Client: A glutamate on one of the target's helices sits between an arginine and a glutamine of my antibody Fv. The target is a HalOD1 output domain-containing protein from an unclassified Halomarina, possibly just one domain of it.

Target: MPSTDDPPDPLPAVYTASYDPGETPPSVALVLAVAEVEGVDPLELNDSLYASVDPECLDGLLRPRFDGTLRLDGHVSFRCCGYHVTVAGDGSITVSSAGCGCPE

Starting design: VH: EVQLLESGGGLVQPGGSLRLSCAASGFSISSYPMSWVRQAPGKGLEWVSTIRGRRGYTYDAESVKGRFTISRDNSKNTLYLQMNSLRAEDTAVYYCAKNENIISRGTLHQGLDPWGQGTLVTVSS VL: QSALTQPRSVSGSPGQSVTISCTGTRSDVLDDKAVSWYQQHPGKAPKVIIYDDSKRASGVPDRFSGSKSGNTASLTISGLQAEDEADYYCSASVGGRFLFGGGTKVTVL

Modelled complex:
Amino acid sequence: MPSTDDPPDPLPAVYTASYDPGETPPSVALVLAVAEVEGVDPLELNDSLYASVDPECLDGLLRPRFDGTLRLDGHVSFRCCGYHVTVAGDGSITVSSAGCGCPE
Amino acid sequence: EVQLLESGGGLVQPGGSLRLSCAASGFSISSYPMSWVRQAPGKGLEWVSTIRGRRGYTYDAESVKGRFTISRDNSKNTLYLQMNSLRAEDTAVYYCAKNENIISRGTLHQGLDPWGQGTLVTVSS
Amino acid sequence: QSALTQPRSVSGSPGQSVTISCTGTRSDVLDDKAVSWYQQHPGKAPKVIIYDDSKRASGVPDRFSGSKSGNTASLTISGLQAEDEADYYCSASVGGRFLFGGGTKVTVL
Repeated sequence: MPSTDDPPDPLPAVYTASYDPGETPPSVALVLAVAEVEGVDPLELNDSLYASVDPECLDGLLRPRFDGTLRLDGHVSFRCCGYHVTVAGDGSITVSSAGCGCPE
Repeated sequence: EVQLLESGGGLVQPGGSLRLSCAASGFSISSYPMSWVRQAPGKGLEWVSTIRGRRGYTYDAESVKGRFTISRDNSKNTLYLQMNSLRAEDTAVYYCAKNENIISRGTLHQGLDPWGQGTLVTVSS
Repeated sequence: QSALTQPRSVSGSPGQSVTISCTGTRSDVLDDKAVSWYQQHPGKAPKVIIYDDSKRASGVPDRFSGSKSGNTASLTISGLQAEDEADYYCSASVGGRFLFGGGTKVTVL
């Protein structure tokens, strides 16, 4: 019966963080979230992350509108550094193992 | 509904060992840092240990380093604290807590929400 | 020995305001850290009421307010009510490490 006994993963490393898009640029929030998952200093990741996504473009797409309202439906997903990353205009970020969700 | 339920507390002699469990429901423990915090009877809160990151990096308070080991079993959605070489000063209620990752002012911080109801460990001869 | 110092107790009458301080024992204790405040009623688990220095947790009345300036964080309870009688702990965190203050008992007279 229990196919529910299968490991629920391939997604054991789906990490989440929140940020305030009116306070922190999505590009900065991205670096901080990925660094948390990696356990490294954010300064060690800037160049490799920004090779995968242009920070100016990311910020322009997801920053609040001029009237301060959040872009609740906006999100950008991409692969970087072995992760699948989603950054949303509603202030959420998710980081998961890229494409496979393989347990370590 | 997010819930945390600790178990495994009890009476143990100095030098003994116990393993505490924290069963999580309503979320996956693989998606958040998790912490243990303790409170000696009539005393304040003391952080004990945290597990974070994809690889499960661990951080321990100096008072327990080398004696306590935090771990998790993602398939059982359960956090553990293995406590060895117990001392009378380890007597406390032990809480598990879920860490929230919050990004503000260019840094990532963590708060503890929610907490379990705690399990009592008594180290006495 | 906590790196964060809180008064042992504060008291006030219903409707008054009380303020609890949380000061680092060194001038750099709160540098680059976010302060949270936890409320604990007797026999209960702690519950977060303020996080990120000044943000109220969901469901927390706006009579609770937090602030941080330099090496001191403060929790103010305005319009004090009987149910506010509890122990209050400040906490500072960076990464996965946490500091807790010694706790302050709030008594409602």

Consultant: That is Glu36. I mark antibody residues HC or LC, for heavy or light chain, and leave target residues unmarked, numbering each chain sequentially. Glu36 forms a salt bridge with HC Arg52 and a hydrogen bond with HC Gln110, while CDR-H3 also meets the strand running from Val14 to Tyr19. Every structure and shift in binding here is computed, with no measurement to confirm it.

Client: What does HC arginine 54 to aspartate do?

Consultant: It ranks about the same, so the starting design remains the incumbent, our best so far. In CDR-H2, arginine makes a backbone hydrogen bond with Val37 and rests against Tyr83. Aspartate lies against Tyr15 instead, and HC Tyr57 lets go of Glu38 and Gly39. New packing elsewhere, on Thr16 and Ala17, may compensate.

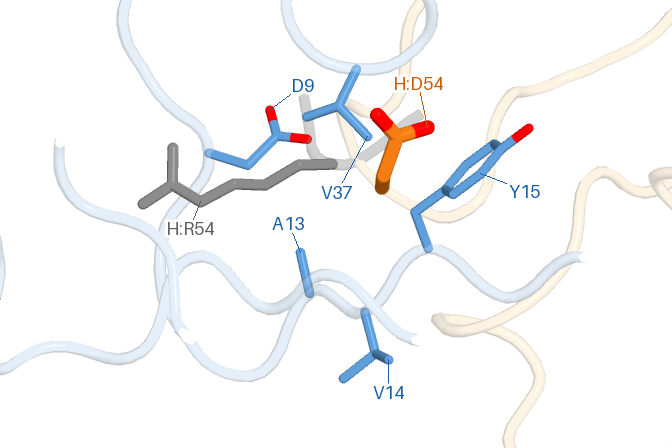
HC arginine 54 to aspartate near Tyr15 and Val37, with the old side chain gray, the new one orange and target residues blue. Dashes in these pictures mark polar contacts in a single prediction; some don't hold up in repeat predictions, and the text doesn't count them.

Client: And HC arginine 105 to tyrosine?

Consultant: This mutant is predicted to bind worse. The CDR-H3 arginine only grazes Glu23 and Thr24, yet with tyrosine the antibody has no reliable placement. Losing a positive charge near Glu23 could matter.

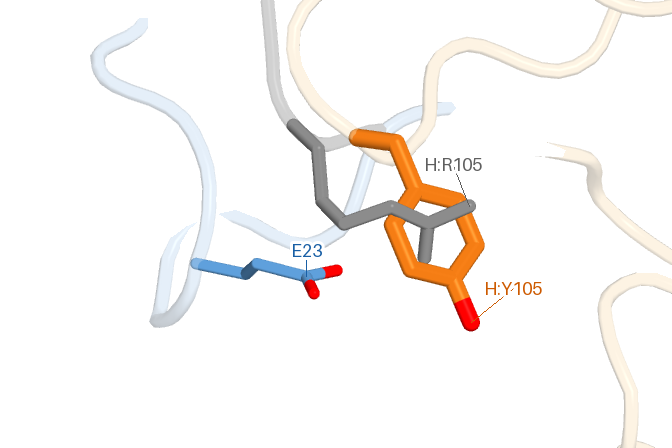
HC arginine 105 to tyrosine beside Glu23.

Client: What about HC asparagine 101 to serine?

Consultant: It ranks better and becomes the incumbent. Asparagine hydrogen-bonds to the Thr16 backbone, touches Ala17 and holds Ser18 through its own backbone. Serine bonds to Tyr15 instead, while HC Ser31 and HC Tyr32 close against that residue and HC Tyr32 takes over the Thr16 bond. HC Tyr57 loses its bond to Glu38, but the smaller side chain seems to let CDR-H1 settle onto the strand.

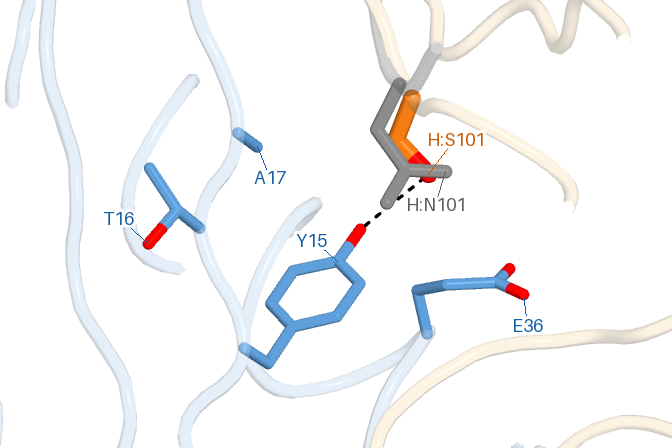
HC asparagine 101 to serine with Tyr15, Thr16 and Ala17.

Client: Suppose HC arginine 54 to isoleucine comes with HC serine 101 to glutamine?

Consultant: The pair ranks far worse. In the incumbent, HC Arg54 bonds to Val37 and Tyr83 and forms a salt bridge with Glu38, while HC Ser101 bonds to Tyr15. The mutant cannot be placed with confidence. Lost charge or crowding at the strand could each be responsible.

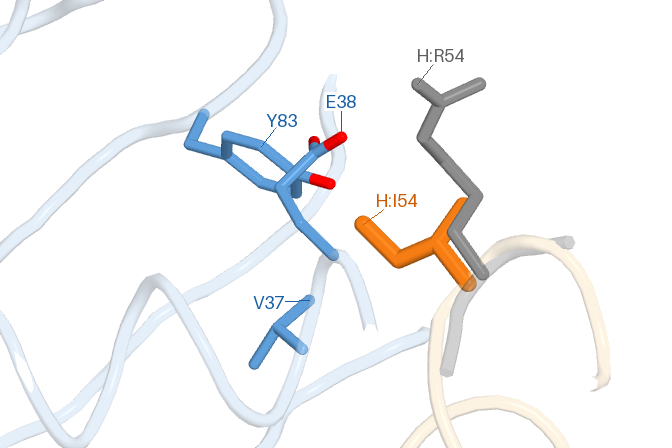
HC arginine 54 to isoleucine near Val37, Glu38 and Tyr83, overlaid on the incumbent's pose.

Client: How about HC arginine 54 to tyrosine with HC isoleucine 102 to threonine?

Consultant: Predicted binding is far worse. Tyrosine cannot keep the salt bridge to Glu38, and threonine puts a polar group where isoleucine skims Ser18. No dependable complex emerges, and I cannot separate the two effects.

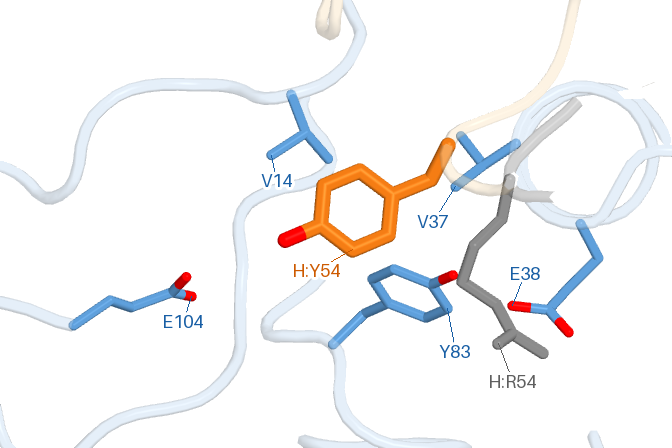
HC arginine 54 to tyrosine among Val37, Glu38 and Tyr83.

Client: HC glycine 26 to leucine, together with HC leucine 108 to arginine?

Consultant: That ranks far worse. The glycine hardly reaches Leu11, whereas HC Leu108 sits against Leu32 and Glu36 on the helix. The mutant's geometry is uncertain. Arginine may suit Leu32 poorly despite the neighbouring acid, or CDR-H1 may need glycine's flexibility.

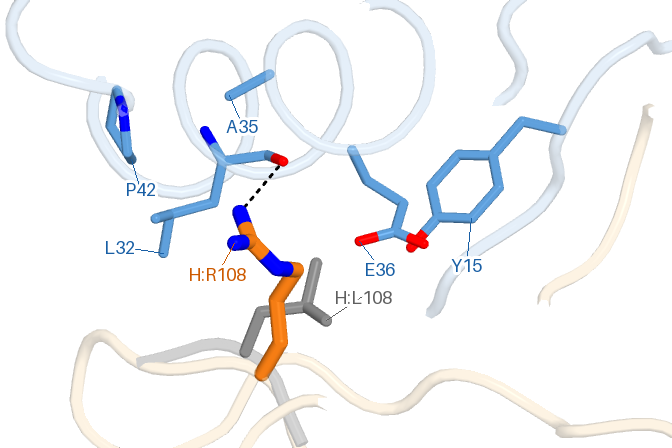
HC leucine 108 to arginine by Leu32 and Glu36.

Client: What happens with HC isoleucine 102 to leucine alone?

Consultant: It is predicted to bind far worse. Isoleucine has only a glancing contact with Ser18, so contacts do not explain why the mutant lacks a credible pose. Perhaps isoleucine's branching near the backbone shapes the loop between HC Ser101 and HC Ile103, both of which meet the strand.

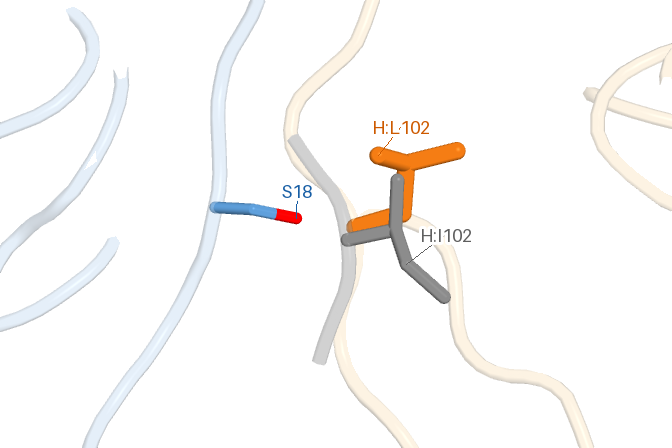
HC isoleucine 102 to leucine next to Ser18.

Client: And HC proline 33 to glutamine?

Consultant: The mutant ranks worse. Proline lightly brushes Tyr15 and Glu36; glutamine lies against Glu36 and hydrogen-bonds to it, and HC Arg55 gains a salt bridge with Glu38. However, HC Ser31 loses its bond to the Val14 backbone. Proline's hold on the shape of CDR-H1 may be worth more than the added contacts.

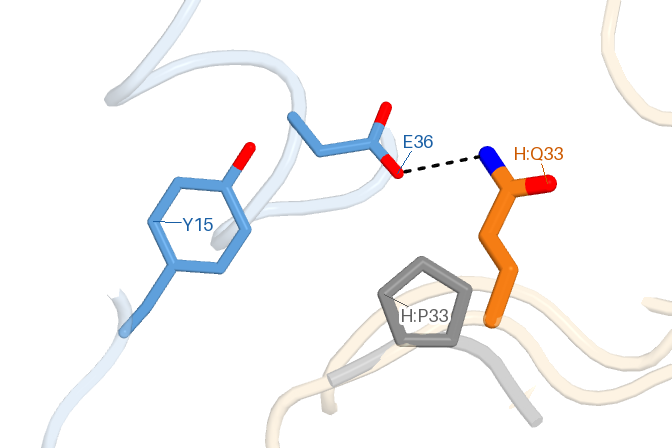
HC proline 33 to glutamine with Tyr15 and Glu36.

Client: How does HC glycine 106 to methionine fare?

Consultant: It is predicted to bind worse. Glycine's backbone hydrogen bond to Thr24 gives way to methionine packing against Val28, apparently a poor exchange in this setting.

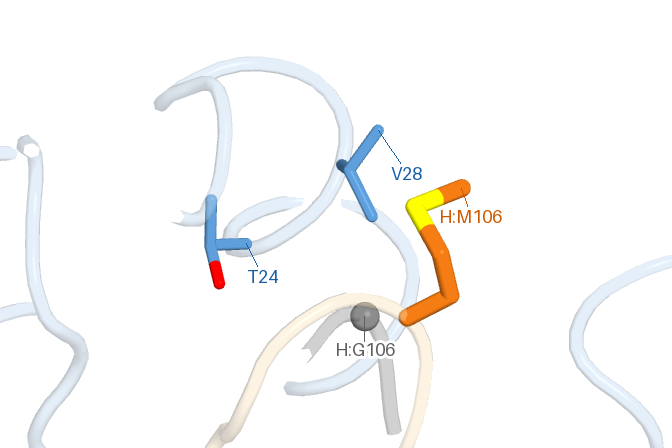
HC glycine 106 to methionine near Thr24 and Val28.

Client: What of HC glycine 53 to asparagine plus HC threonine 107 to aspartate?

Consultant: Together they rank far worse. The glycine just reaches the stretch from Glu36 to Gly39, and the threonine just reaches Leu32. With no trustworthy structure for the mutant, I can only suggest crowding at the helix end or an unwelcome charge beside Leu32.

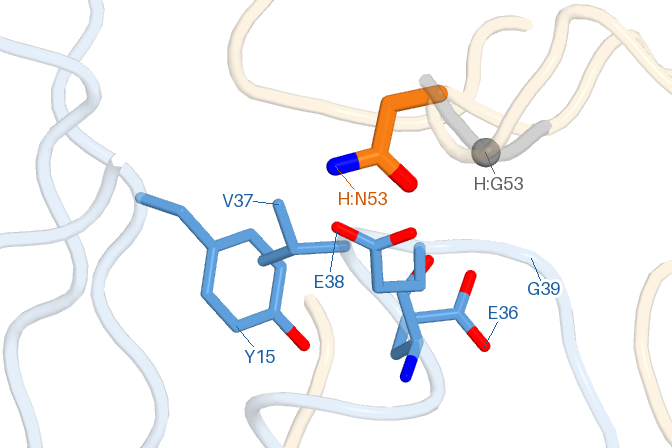
HC glycine 53 to asparagine near Glu36 through Gly39, overlaid on the incumbent's pose.

Client: And HC tyrosine 57 to serine with HC leucine 108 to tyrosine?

Consultant: This mutant is predicted to bind far worse. It removes the ring resting on Gly39 and puts a larger side chain where leucine fits against Leu32 and Glu36. Its pose is unresolved, and either substitution might be the cause.

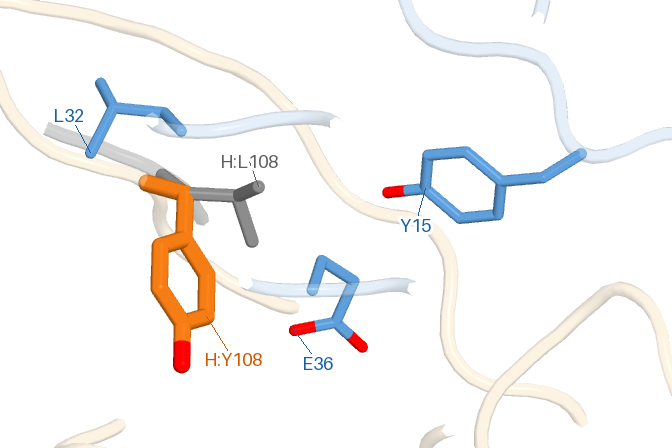
HC leucine 108 to tyrosine with Tyr15, Leu32 and Glu36.

Client: What if HC serine 31 to leucine accompanies HC glycine 106 to methionine?

Consultant: The pair ranks better, and both substitutions enter the incumbent. Leucine gives up serine's bond to the Val14 backbone, keeps the packing on Ala13, Val14 and Tyr15, and extends to Val37. Methionine now retains the Thr24 backbone bond while touching Thr24, Pro25 and Val28. Since methionine alone ranks worse, leucine probably makes the difference, by covering a nonpolar patch or helping methionine fit.

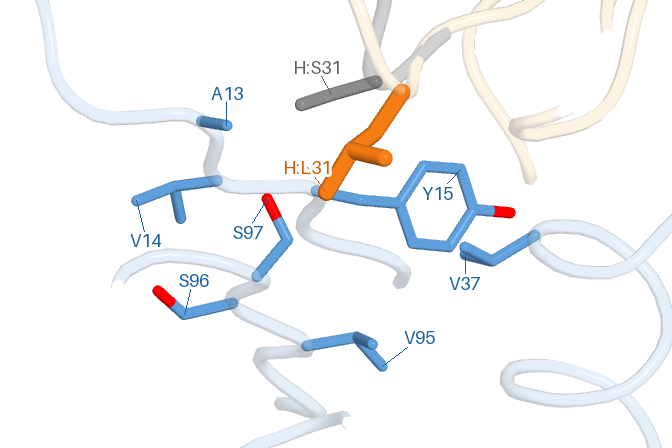
HC serine 31 to leucine among Ala13, Val14, Tyr15 and Val37.

Client: How about HC tyrosine 32 to arginine?

Consultant: It is predicted to bind better and is carried forward. Tyrosine leans on Tyr15 and bonds to the Thr16 backbone. Arginine bonds to Thr16 and the Val14 backbone, while HC Pro33 settles on Tyr15 and HC Ser101 on Ala17. HC Met106 loses Thr24 and Pro25, so the fit along the strand seems to count for more.

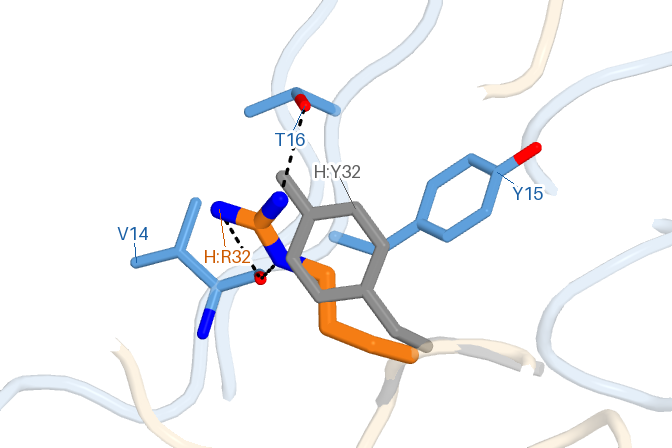
HC tyrosine 32 to arginine along Val14, Tyr15 and Thr16.

Client: And HC glutamine 110 to glutamate?

Consultant: The ranking is essentially unchanged, and glutamine stays. Its hydrogen bond to Glu36 is replaced by two negative charges close together, and HC Arg105 loses a backbone bond to Thr24. These contacts do not explain the lack of a penalty.

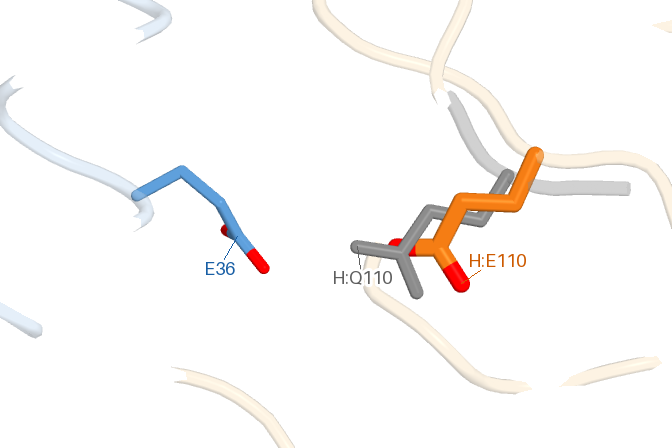
HC glutamine 110 to glutamate beside Glu36.

Client: What does HC leucine 31 to glutamate do?

Consultant: It ranks far worse. Leucine's packing against Ala13, Val14, Tyr15 and Ser96 disappears, and glutamate hydrogen-bonds to Ser97 instead. A carboxylate is costly to take out of water and presumably suits this largely nonpolar patch badly.

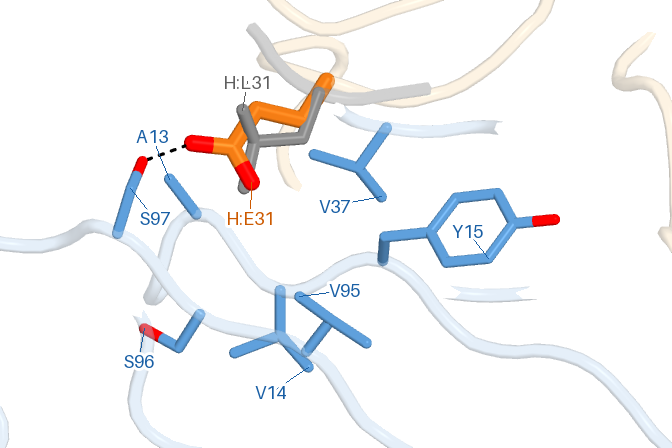
HC leucine 31 to glutamate with Ala13, Val14, Tyr15 and Ser97.

Client: HC serine 101 to arginine?

Consultant: Binding is predicted to be far worse. Serine nestles against Tyr15 and Ala17, bonds to Tyr15 and pairs backbones with Ser18. The arginine mutant finds no convincing placement, plausibly because the side chain is too large for that space.

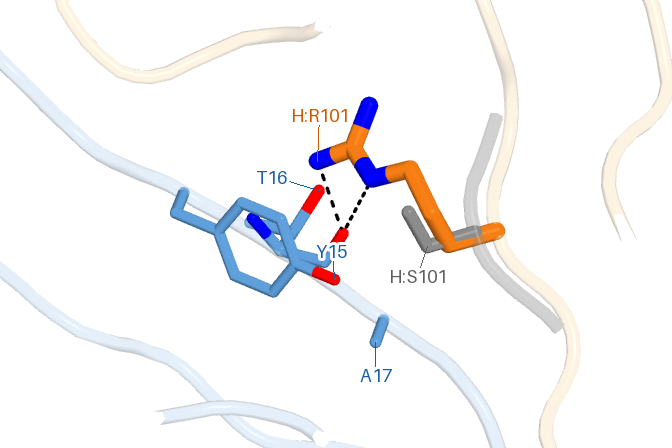
HC serine 101 to arginine by Tyr15, Thr16 and Ala17.

Client: What about HC leucine 31 to isoleucine with HC serine 104 to leucine?

Consultant: That mutant ranks worse. Isoleucine keeps Ala13, Val14 and Tyr15 but loses Ser96, while HC position 104 stays at the fringe of Glu23 and Thr24. Isoleucine's different shape or an exposed leucine could account for it.

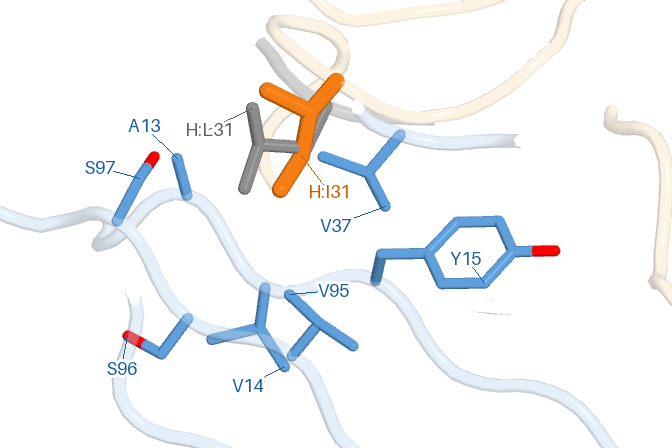
HC leucine 31 to isoleucine with Ala13, Val14, Tyr15 and Ser96.

Client: And HC arginine 54 to alanine?

Consultant: It ranks about level with the incumbent, which keeps arginine. Alanine preserves the backbone bond with Val37 but sheds the Glu38 salt bridge, the Tyr83 bond and the packing. As with aspartate, this suggests that the arginine side chain adds little overall.

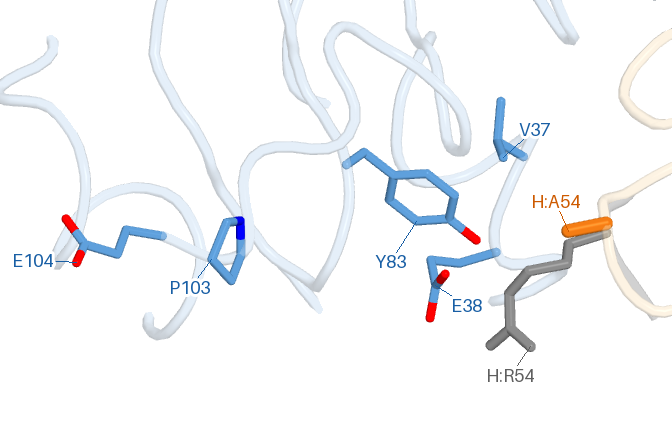
HC arginine 54 to alanine near Val37, Glu38 and Tyr83.

Client: Which design is best overall?

Consultant: The one combining HC serine 31 to leucine, HC tyrosine 32 to arginine, HC asparagine 101 to serine and HC glycine 106 to methionine, with LC unchanged. It ranks far better than the start, and its interface is confidently predicted.

Final design: VH: EVQLLESGGGLVQPGGSLRLSCAASGFSISLRPMSWVRQAPGKGLEWVSTIRGRRGYTYDAESVKGRFTISRDNSKNTLYLQMNSLRAEDTAVYYCAKNESIISRMTLHQGLDPWGQGTLVTVSS VL: QSALTQPRSVSGSPGQSVTISCTGTRSDVLDDKAVSWYQQHPGKAPKVIIYDDSKRASGVPDRFSGSKSGNTASLTISGLQAEDEADYYCSASVGGRFLFGGGTKVTVL

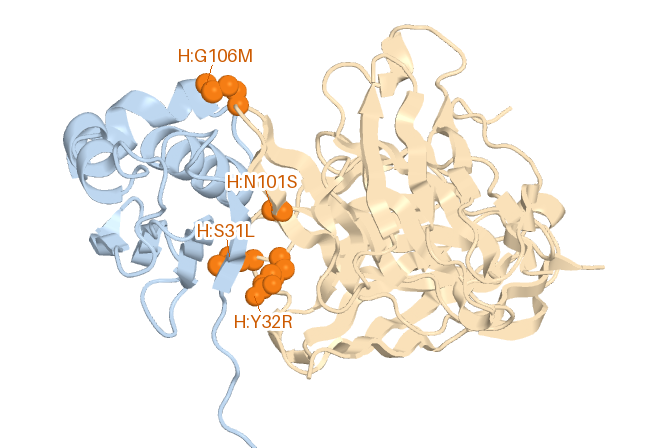
The final complex, with the target pale blue, the binder pale orange and the substituted side chains as orange spheres.

Client: So what does this target want from a binder?

Consultant: The predictions favor a close fit to the strand around Tyr15: nonpolar leucine at HC 31, hydrogen-bonding arginine at HC 32, proline at HC 33 and small serine at HC 101. HC Ile103 spans strand and helix, and HC Arg52 pairs with Glu36, though neither is varied here. HC Leu108 and HC Met106 cover the helix, with methionine favored only alongside HC Leu31. HC 54 tolerates alanine or aspartate, and HC 110 tolerates glutamate.

The predictions argue against a negative charge at HC 31, long side chains at HC 101, and replacing HC Ile102 or HC Arg105 merely because they make little direct contact.